# A minibinder against a Spirochaetia anti-sigma factor antagonist

The target was an anti-sigma factor antagonist from Spirochaetia.

Target sequence: MQIEVRNLERASILNLKGRLDLEHVARLSESVMEALNRSQKYIVLNMIDVTDISSTGIGRILQLSRECESRGAALALSDPSAVVEYVLDLARLKDIFQIYASDQEALEKLQR

Starting binder: SRFREFLRRNPKFKKFDRIILRFIEHLYDAFESNGFSEDFIDRFLDSLASAENEDDAFDAAFDYLDVFLRRYR

The two are predicted to dock like this:
Amino acid sequence: MQIEVRNLERASILNLKGRLDLEHVARLSESVMEALNRSQKYIVLNMIDVTDISSTGIGRILQLSRECESRGAALALSDPSAVVEYVLDLARLKDIFQIYASDQEALEKLQR
Amino acid sequence: SRFREFLRRNPKFKKFDRIILRFIEHLYDAFESNGFSEDFIDRFLDSLASAENEDDAFDAAFDYLDVFLRRYR
């Protein structure tokens, strides 16, 4: 999994590419924690290029959401790929995440 | 509902992180809507009831999510 980070004034957008599974969740955690250490208030995981997501990937995003909230930040998902949408729908988990159609929509909604 | 009765019988969950509570509730809904047996759902709820803290409950729920996704993927 590759992660491209774009740092804005109050937000970081993390473009995730590839598989969100056991082998790659540590990289995700490191990137999110780096954004939190920068005092970012909004963290957006762009998932347009995510090719698969496992139970480990879902669990890690849940724990990172909790970490963001504990630090007064918010985490959202944007542009979910078809496979991400399918897996979250199947497990009835779409509603526990803040999911938006684009990075811009996520930034607009998170700030309110 | 059966999940609300479960929460009433296990008041410790009222103090849990909201994200964890939503996670276990949504998993329960997924298991019921996909026709899992009452024995499977009973084991799920029993595992949550046996959890000593938030982290143990999360781990138990995660294990059941893993079983679910292996069956339906």
């Amino acid at each position: 999994m590759q992660i491209e980070v774009r740092n804005l004034e109050r937000a970081s957008i993390l473009n995730l590419k590839g598989r969100l599974d056991l082998e790659h969740v540590a990289r995700l955690s490191e990137s999110v924690m780096e954004a939190l250490n920068r005092s970012q208030k909004y963290i957006v995981l762009n998932m347009i290029d995510v090719t698969d997501i496992s139970s480990t990937g879902i669990g890690r995003i849940l724990q990172l959401s909790r970490e963001c909230e504990s630090r007064g930040a918010a985490l959202a998902l944007s542009d979910p790929s078809a496979v991400v949408e399918y897996v979250l729908d199947l497990a009835r988990l779409k509603d526990i995440f803040q999911i938006y159609a684009s990075d811009q929509e996520a930034l607009e909604k998170l700030q309110r | 509902s059966r999940f609300r009765e479960f929460l009433r019988r296990n008041p410790k969950f009222k103090k849990f992180d909201r994200i964890i509570l939503r996670f276990i509730e949504h998993l329960y809904d997924a298991f019921e809507s996909n026709g899992f047996s009452e024995d499977f759902i009973d084991r799920f709820l029993d595992s949550l009831a046996s959890a000593e803290n938030e982290d143990d409950a999360f781990d138990a729920a995660f294990d059941y999510l893993d079983v679910f996704l292996r069956r339906y993927r």

Every structure and binding outcome here was computed, and none was measured.

## The hydrophobic patch at target Val87 and Leu90

Step 1 applied p.Leu69Phe + p.Tyr72Asp to the binder, whose Leu69 lay against target Ser55 and Val87 and whose Tyr72 covered target Leu90. The result was a far poorer predicted binder, so the starting design remained the baseline. No reliable complex emerged. Crowding by the new ring or a charge beside leucine may have been responsible.

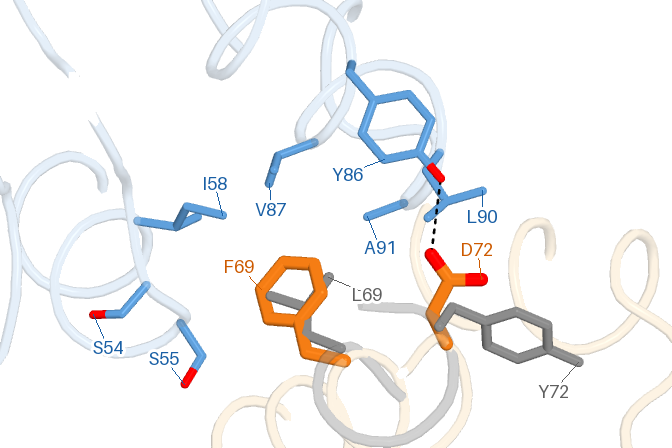
p.Leu69Phe + p.Tyr72Asp near target Ser55, Val87 and Leu90, with old side chains gray, new ones orange and target residues blue. Here and below, any dashes link polar atoms that lie close in one sampled model; the discussion ignores those that don't recur across predictions.

## Around target Arg66 and Arg92

Step 2, p.Ile19Leu, altered a residue touching target Ser65, Arg66 and Glu69. The modelled interaction was essentially unchanged, and the edit was dropped. Leucine met target Leu62, Arg66 and Ile96, while binder Arg18 lost its salt bridge to target Glu69, so gains and losses perhaps cancelled.

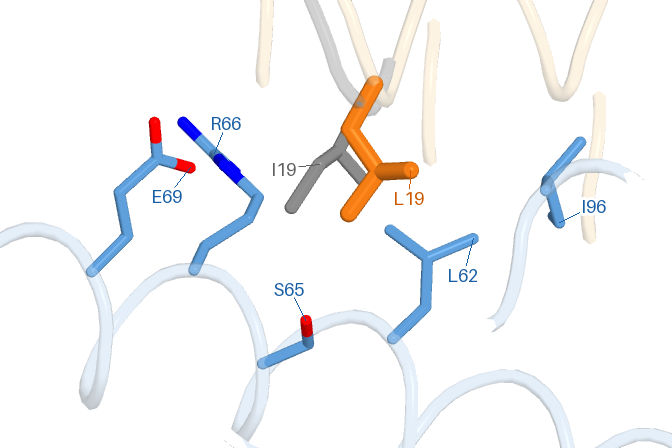
p.Ile19Leu near target Leu62, Arg66 and Glu69.

In step 3, p.His26Ser + p.Asp29Glu, the original histidine touched target Arg92 and Ile96 and hydrogen-bonded to the arginine's backbone, while the aspartate only grazed that arginine. The pair was computed to be strongly favorable and became the baseline. Serine kept the hydrogen bond but left target Ile96, and glutamate remained peripheral. A smaller residue at 26 may have fitted more easily, but neither edit was tested alone.

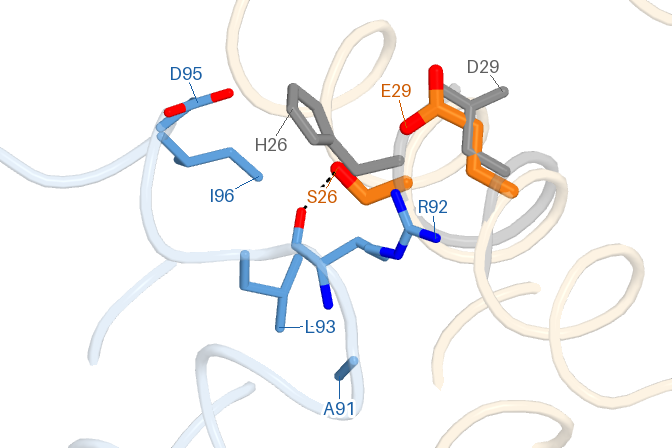
p.His26Ser + p.Asp29Glu near target Arg92 and Ile96.

Step 4 combined p.Ile19Ala + p.Phe68Tyr. Binder Ile19 had rested on target Ser65 and Arg66, and binder Phe68 on target Leu90 and Ala91. The modelled interaction became much weaker. The binder could not be placed with confidence, possibly because alanine removed packing surface or the tyrosine hydroxyl met nonpolar surroundings.

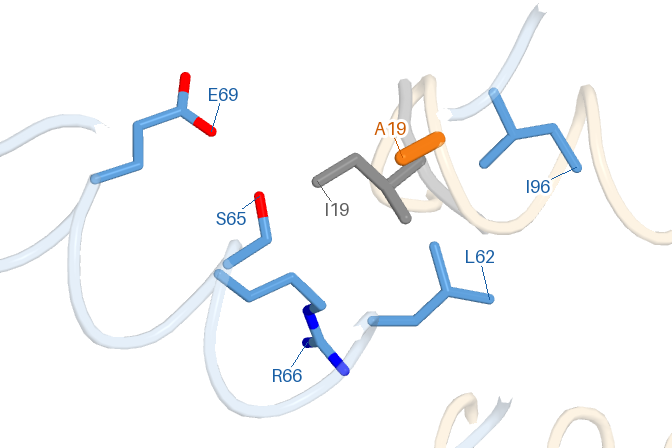
p.Ile19Ala near target Ser65 and Arg66.

Step 5 tried p.Ile19Leu on the updated baseline, where isoleucine contacted target Ser65 and Arg66. The edit was computed to be unfavorable. Leucine lay on target Leu62 and Arg66, and binder Asp55 lost its salt bridge to that arginine. The effect of this swap apparently depended on the surrounding sequence.

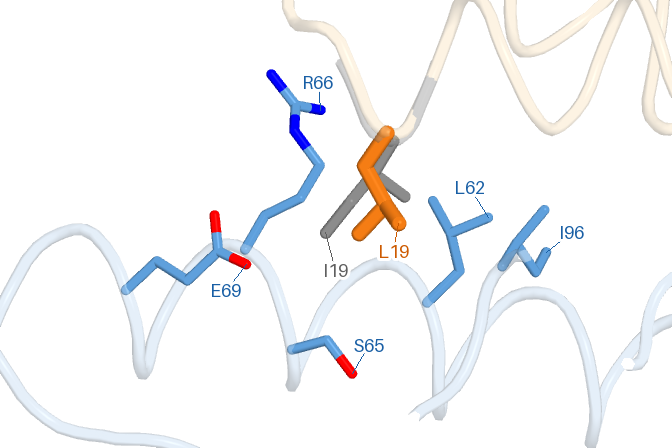
p.Ile19Leu near target Leu62, Ser65 and Arg66.

## From target Ser55 across to Leu90

Step 6, p.Phe62Ile, replaced a ring lying over target Ser55, Thr56 and Gly59. This gave a better predicted binder, which was carried forward. Isoleucine retained target Ser55 and Gly59, while some contacts elsewhere lapsed. A compact side chain may have suited this shallow stretch of helix, though the contacts alone did not explain the gain.

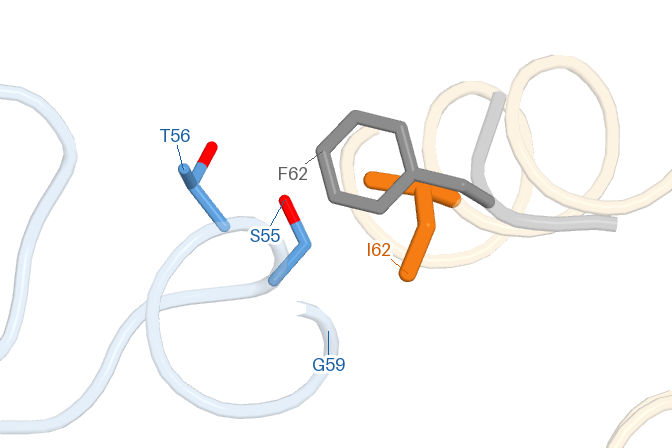
p.Phe62Ile near target Ser55, Thr56 and Gly59.

Step 7, p.Asp17Lys + p.Leu69Trp, changed an aspartate paired with target Arg66 and a leucine touching target Ser55 and Val87. The modelled interaction weakened sharply. Tryptophan hydrogen-bonded to the backbone of target Ile53 and reached target Ser54, Ile58, Val87 and Ala91, but binder Tyr72 lost target Leu90. Lysine stayed beside the arginine without a salt bridge. Charge repulsion, the bulky indole or both could have contributed.

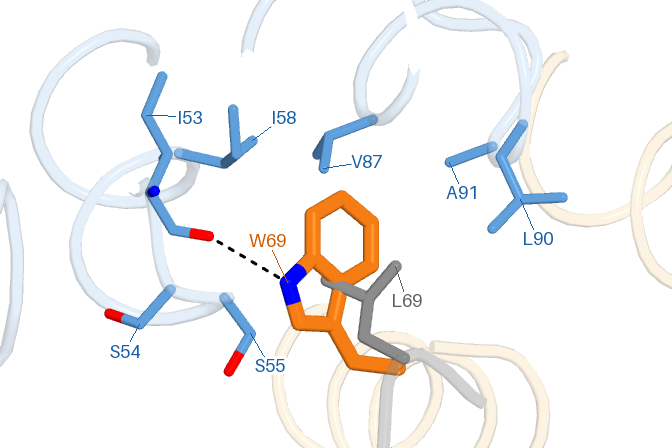
p.Leu69Trp near target Ile53, Val87 and Ala91.

Step 8 introduced p.Leu45Glu + p.Tyr72Val. The leucine had no lasting contact with the target, and the tyrosine leaned on target Leu90. The modelled interaction got stronger, and both edits entered the baseline. Valine still reached target Leu90, suggesting that a ring was unnecessary. Glutamate stayed off the interface, although an indirect contribution remained possible.

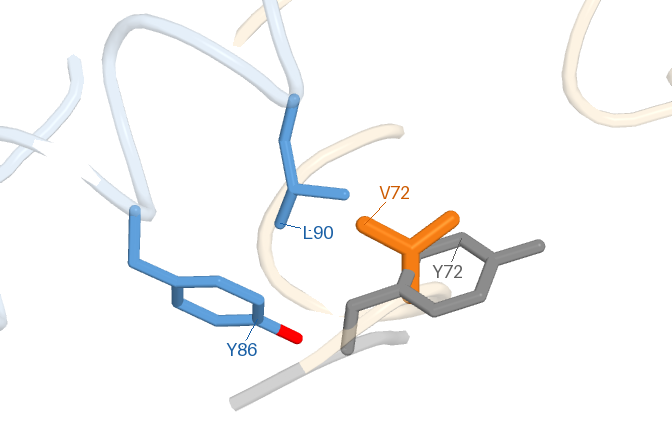
p.Tyr72Val near target Tyr86 and Leu90.

## The helix face around target Leu62

Before step 9, p.Asn34Ala + p.Phe58Leu, the asparagine brushed target Leu90 and the phenylalanine spanned target Gly59, Leu62 and Gln63. The pair was computed to be roughly neutral and was not kept. Alanine made no stable contact, while leucine held target Leu62 and Gln63, which apparently sufficed.

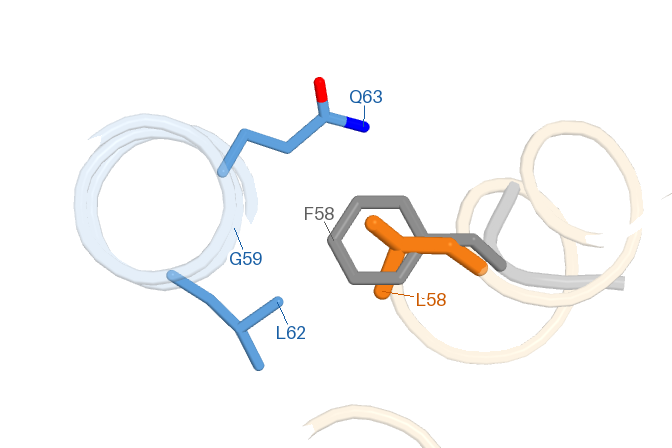
p.Phe58Leu near target Gly59, Leu62 and Gln63.

Step 10 isolated p.Phe58Leu, removing the same ring from target Gly59, Leu62 and Gln63. Predicted binding hardly moved, and the baseline stood. Leucine again gave up the glycine contact, implying that position 58 did not need to be aromatic.

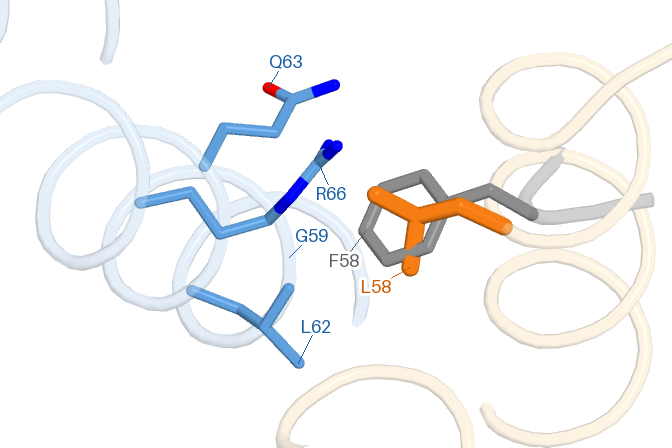
p.Phe58Leu near target Leu62, Gln63 and Arg66.

Step 11, p.Phe23Trp, enlarged a ring seated against target Leu62 and Leu93. It was computed to be highly unfavorable. Tryptophan kept both partners and added target Gly59 and Ile96, but binder Ile19 lost its packing with target Ser65, as did binder Asp66 with target Ser55. The larger ring may have wedged the surfaces apart even as it gained contacts of its own.

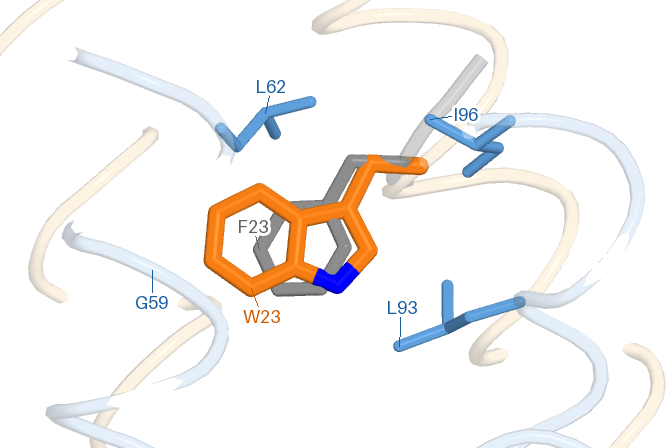
p.Phe23Trp near target Leu62, Leu93 and Ile96.

Step 12 was p.Ile19Lys + p.Phe58Asn. The isoleucine had touched target Leu62, Ser65 and Arg66, and the phenylalanine target Gly59, Leu62 and Gln63. The modelled interaction stayed about level, and neither edit was retained. Lysine formed a hydrogen bond to target Ser65 and a salt bridge to target Glu69, whereas asparagine scarcely reached target Leu62. The new polar contacts may have offset the lost packing.

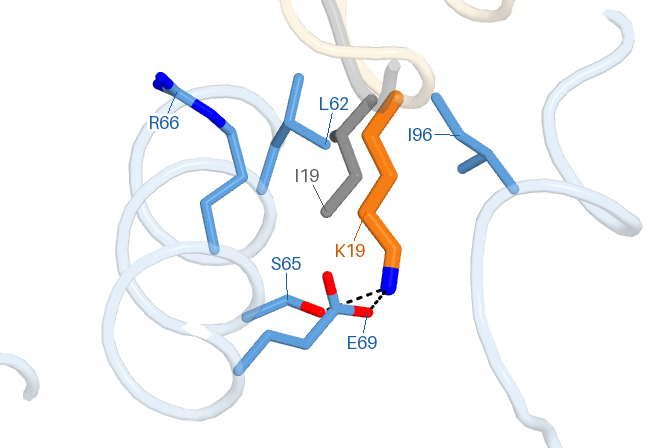
p.Ile19Lys near target Ser65, Arg66 and Glu69.

## The surface around target Ala91

Step 13, p.Asn34Tyr + p.Phe68Leu, changed an asparagine at the fringe of target Leu90 and a ring covering target Leu90 and Ala91. The design was a comparable predicted binder and was set aside. Tyrosine took up target Leu90 and hydrogen-bonded to target Arg92, while leucine kept only target Ala91 and binder Ala30 lost its packing. Contact seemed merely to have been redistributed.

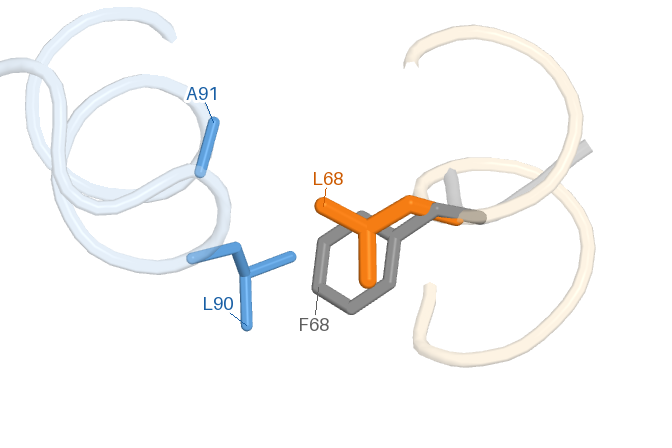
p.Phe68Leu near target Leu90 and Ala91.

In step 14, p.Ala30Val + p.Leu65Met, the alanine had sat against target Ala91 and Arg92, and the leucine against target Ser55 and Ile58. A poorer predicted binder resulted. Both replacements kept the same partners, so the contacts offered no explanation. Valine's lower helix propensity or methionine's flexibility might have mattered.

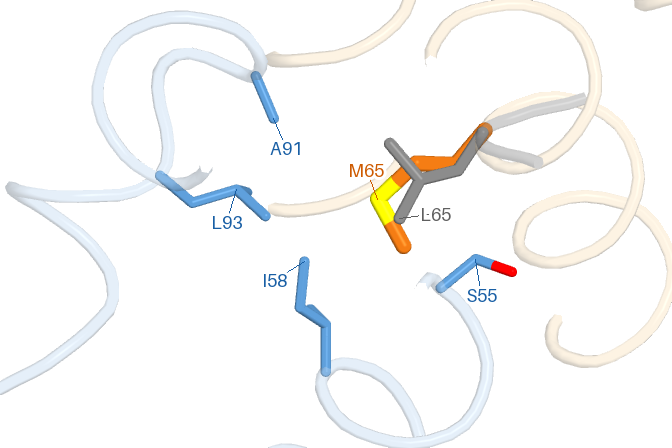
p.Leu65Met near target Ser55 and Ile58.

Step 15, p.Asp17Glu + p.Leu69Tyr, altered the acid paired with target Arg66 and the leucine resting on target Val87. Computed binding changed little, leaving the baseline in place. Glutamate preserved the salt bridge. Tyrosine spread over target Ser55, Ile58, Val87, Leu90 and Ala91 and hydrogen-bonded to the valine's backbone, but binder Glu29 and Ala30 lost target Arg92, perhaps cancelling any benefit.

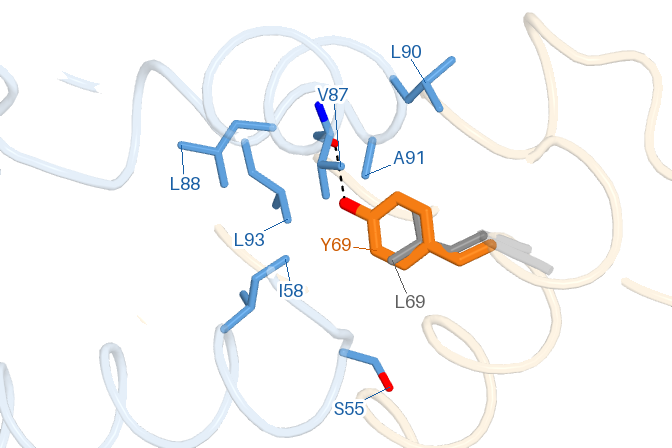
p.Leu69Tyr near target Ile58, Val87 and Ala91.

Step 16 made p.Ala30Leu + p.Leu69Asn, where alanine had met target Ala91 and Arg92 and leucine had met target Val87. The modelled interaction got far weaker. No dependable binding arrangement was found. Bulk at a close approach, or a polar amide against valine, could have disrupted the fit.

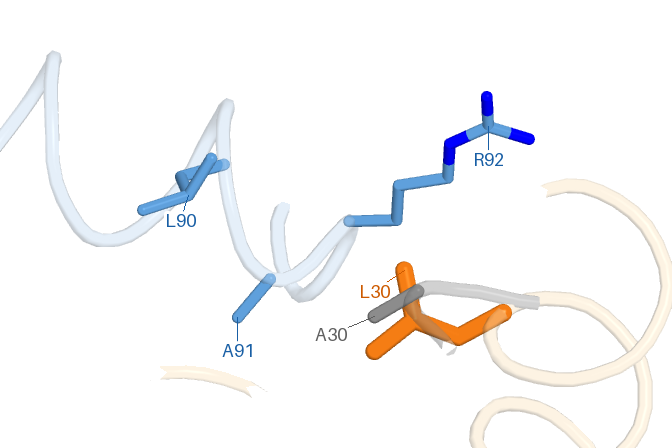
p.Ala30Leu near target Ala91 and Arg92.

## Target Ser55 and the two arginine sites

Step 17, p.Ile62Asn + p.Leu69Trp, replaced the isoleucine on target Ser55 and Gly59 and the leucine on target Val87. The design was a much poorer predicted binder. Asparagine hydrogen-bonded to the backbone of target Ser55, and tryptophan to that of target Ile53. Those bonds probably could not repay lost nonpolar packing at 62, excess bulk at 69, or both.

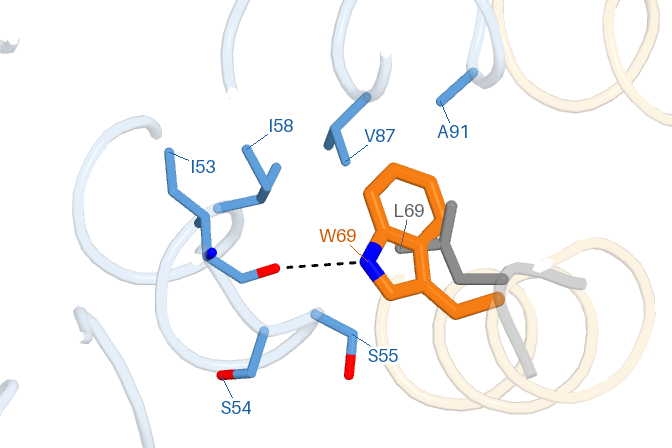
p.Leu69Trp near target Ile53, Ser55 and Val87.

Step 18 paired p.Ser26Asp + p.Asp66Ser. Binder Ser26 had adjoined target Arg92, and binder Asp66 had hydrogen-bonded to target Ser55. The combination was computed to be unfavorable. The new aspartate touched target Leu93 instead of pairing with the arginine, and the new serine lacked the hydrogen bond. Either a charge near leucine or the missing bond could have been costly.

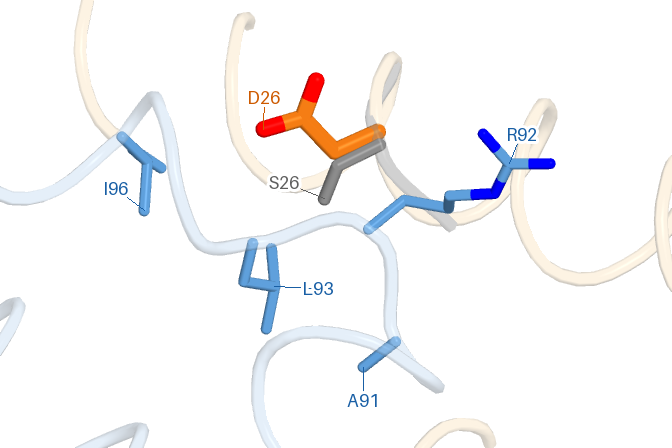
p.Ser26Asp near target Arg92 and Leu93.

Step 19, p.Ile19Leu + p.Asp66Phe, changed the isoleucine on target Leu62, Ser65 and Arg66 and the aspartate bonded to target Ser55. The modelled interaction got weaker. Leucine retained only target Arg66, and phenylalanine merely skimmed target Ser55. Both losses plausibly contributed.

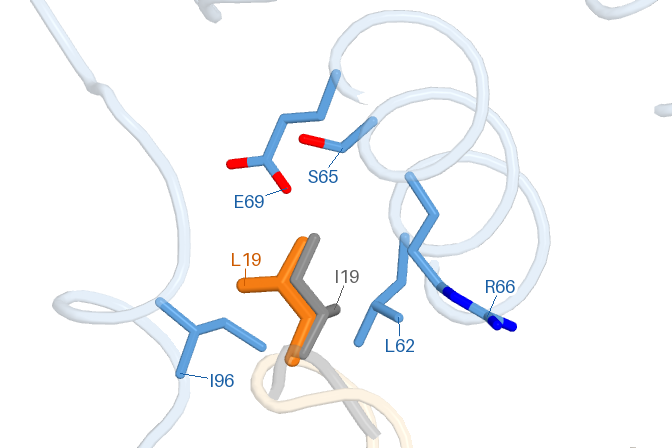
p.Ile19Leu beside target Leu62, Ser65 and Arg66.

## The whole interface

The best design was the baseline from step 8, carrying p.His26Ser + p.Asp29Glu + p.Leu45Glu + p.Phe62Ile + p.Tyr72Val. It was a far better predicted binder than the start, with a confidently modelled interface.

Final binder: SRFREFLRRNPKFKKFDRIILRFIESLYEAFESNGFSEDFIDRFEDSLASAENEDDAFDAAIDYLDVFLRRVR

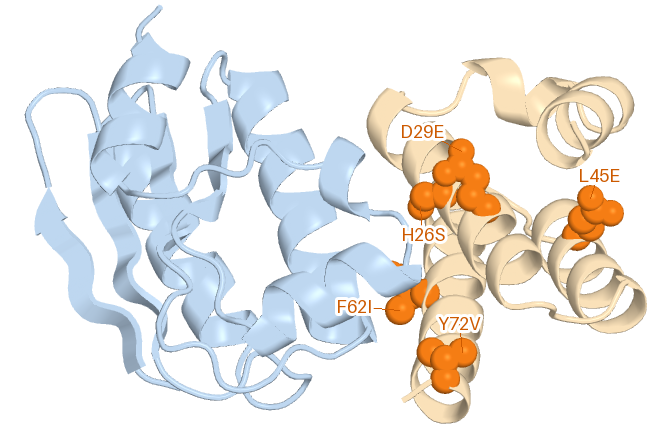
The final complex, with the target pale blue, the binder pale orange and side chains that differ from the start as orange spheres.

The predictions favored a hydrophobic center of moderately sized side chains: binder Phe23 against target Leu62 and Leu93, binder Ile19 beside target Leu62, and binder Ile62 and Leu65 around target Ser55. Binder Phe68, Leu69 and Val72 covered target Val87, Leu90 and Ala91, while the small binder residues Ser26 and Ala30 approached target Arg92. Position 58 accepted either phenylalanine or leucine.

Around this center, the favored models kept complementary polar groups. Binder Asp17 and Glu54 paired with target Arg66, and binder Arg18 and Arg73 with target Glu69 and Asp52, respectively. Hydrogen bonds joined binder Asp66 to target Ser55 and binder Ser33 to target Arg92.

The predictions argued most directly against tryptophan at binder position 23 and, depending on context, leucine at 19. Paired edits also cautioned against lysine at 17, larger residues at 30, loss of aspartate at 66, and tryptophan at 69, although tyrosine was tolerated there. Designs with asparagine at 62 or 69, or aspartate at 72, likewise fared poorly. Overall, computed binding appeared to reward a close fit more than added contacts.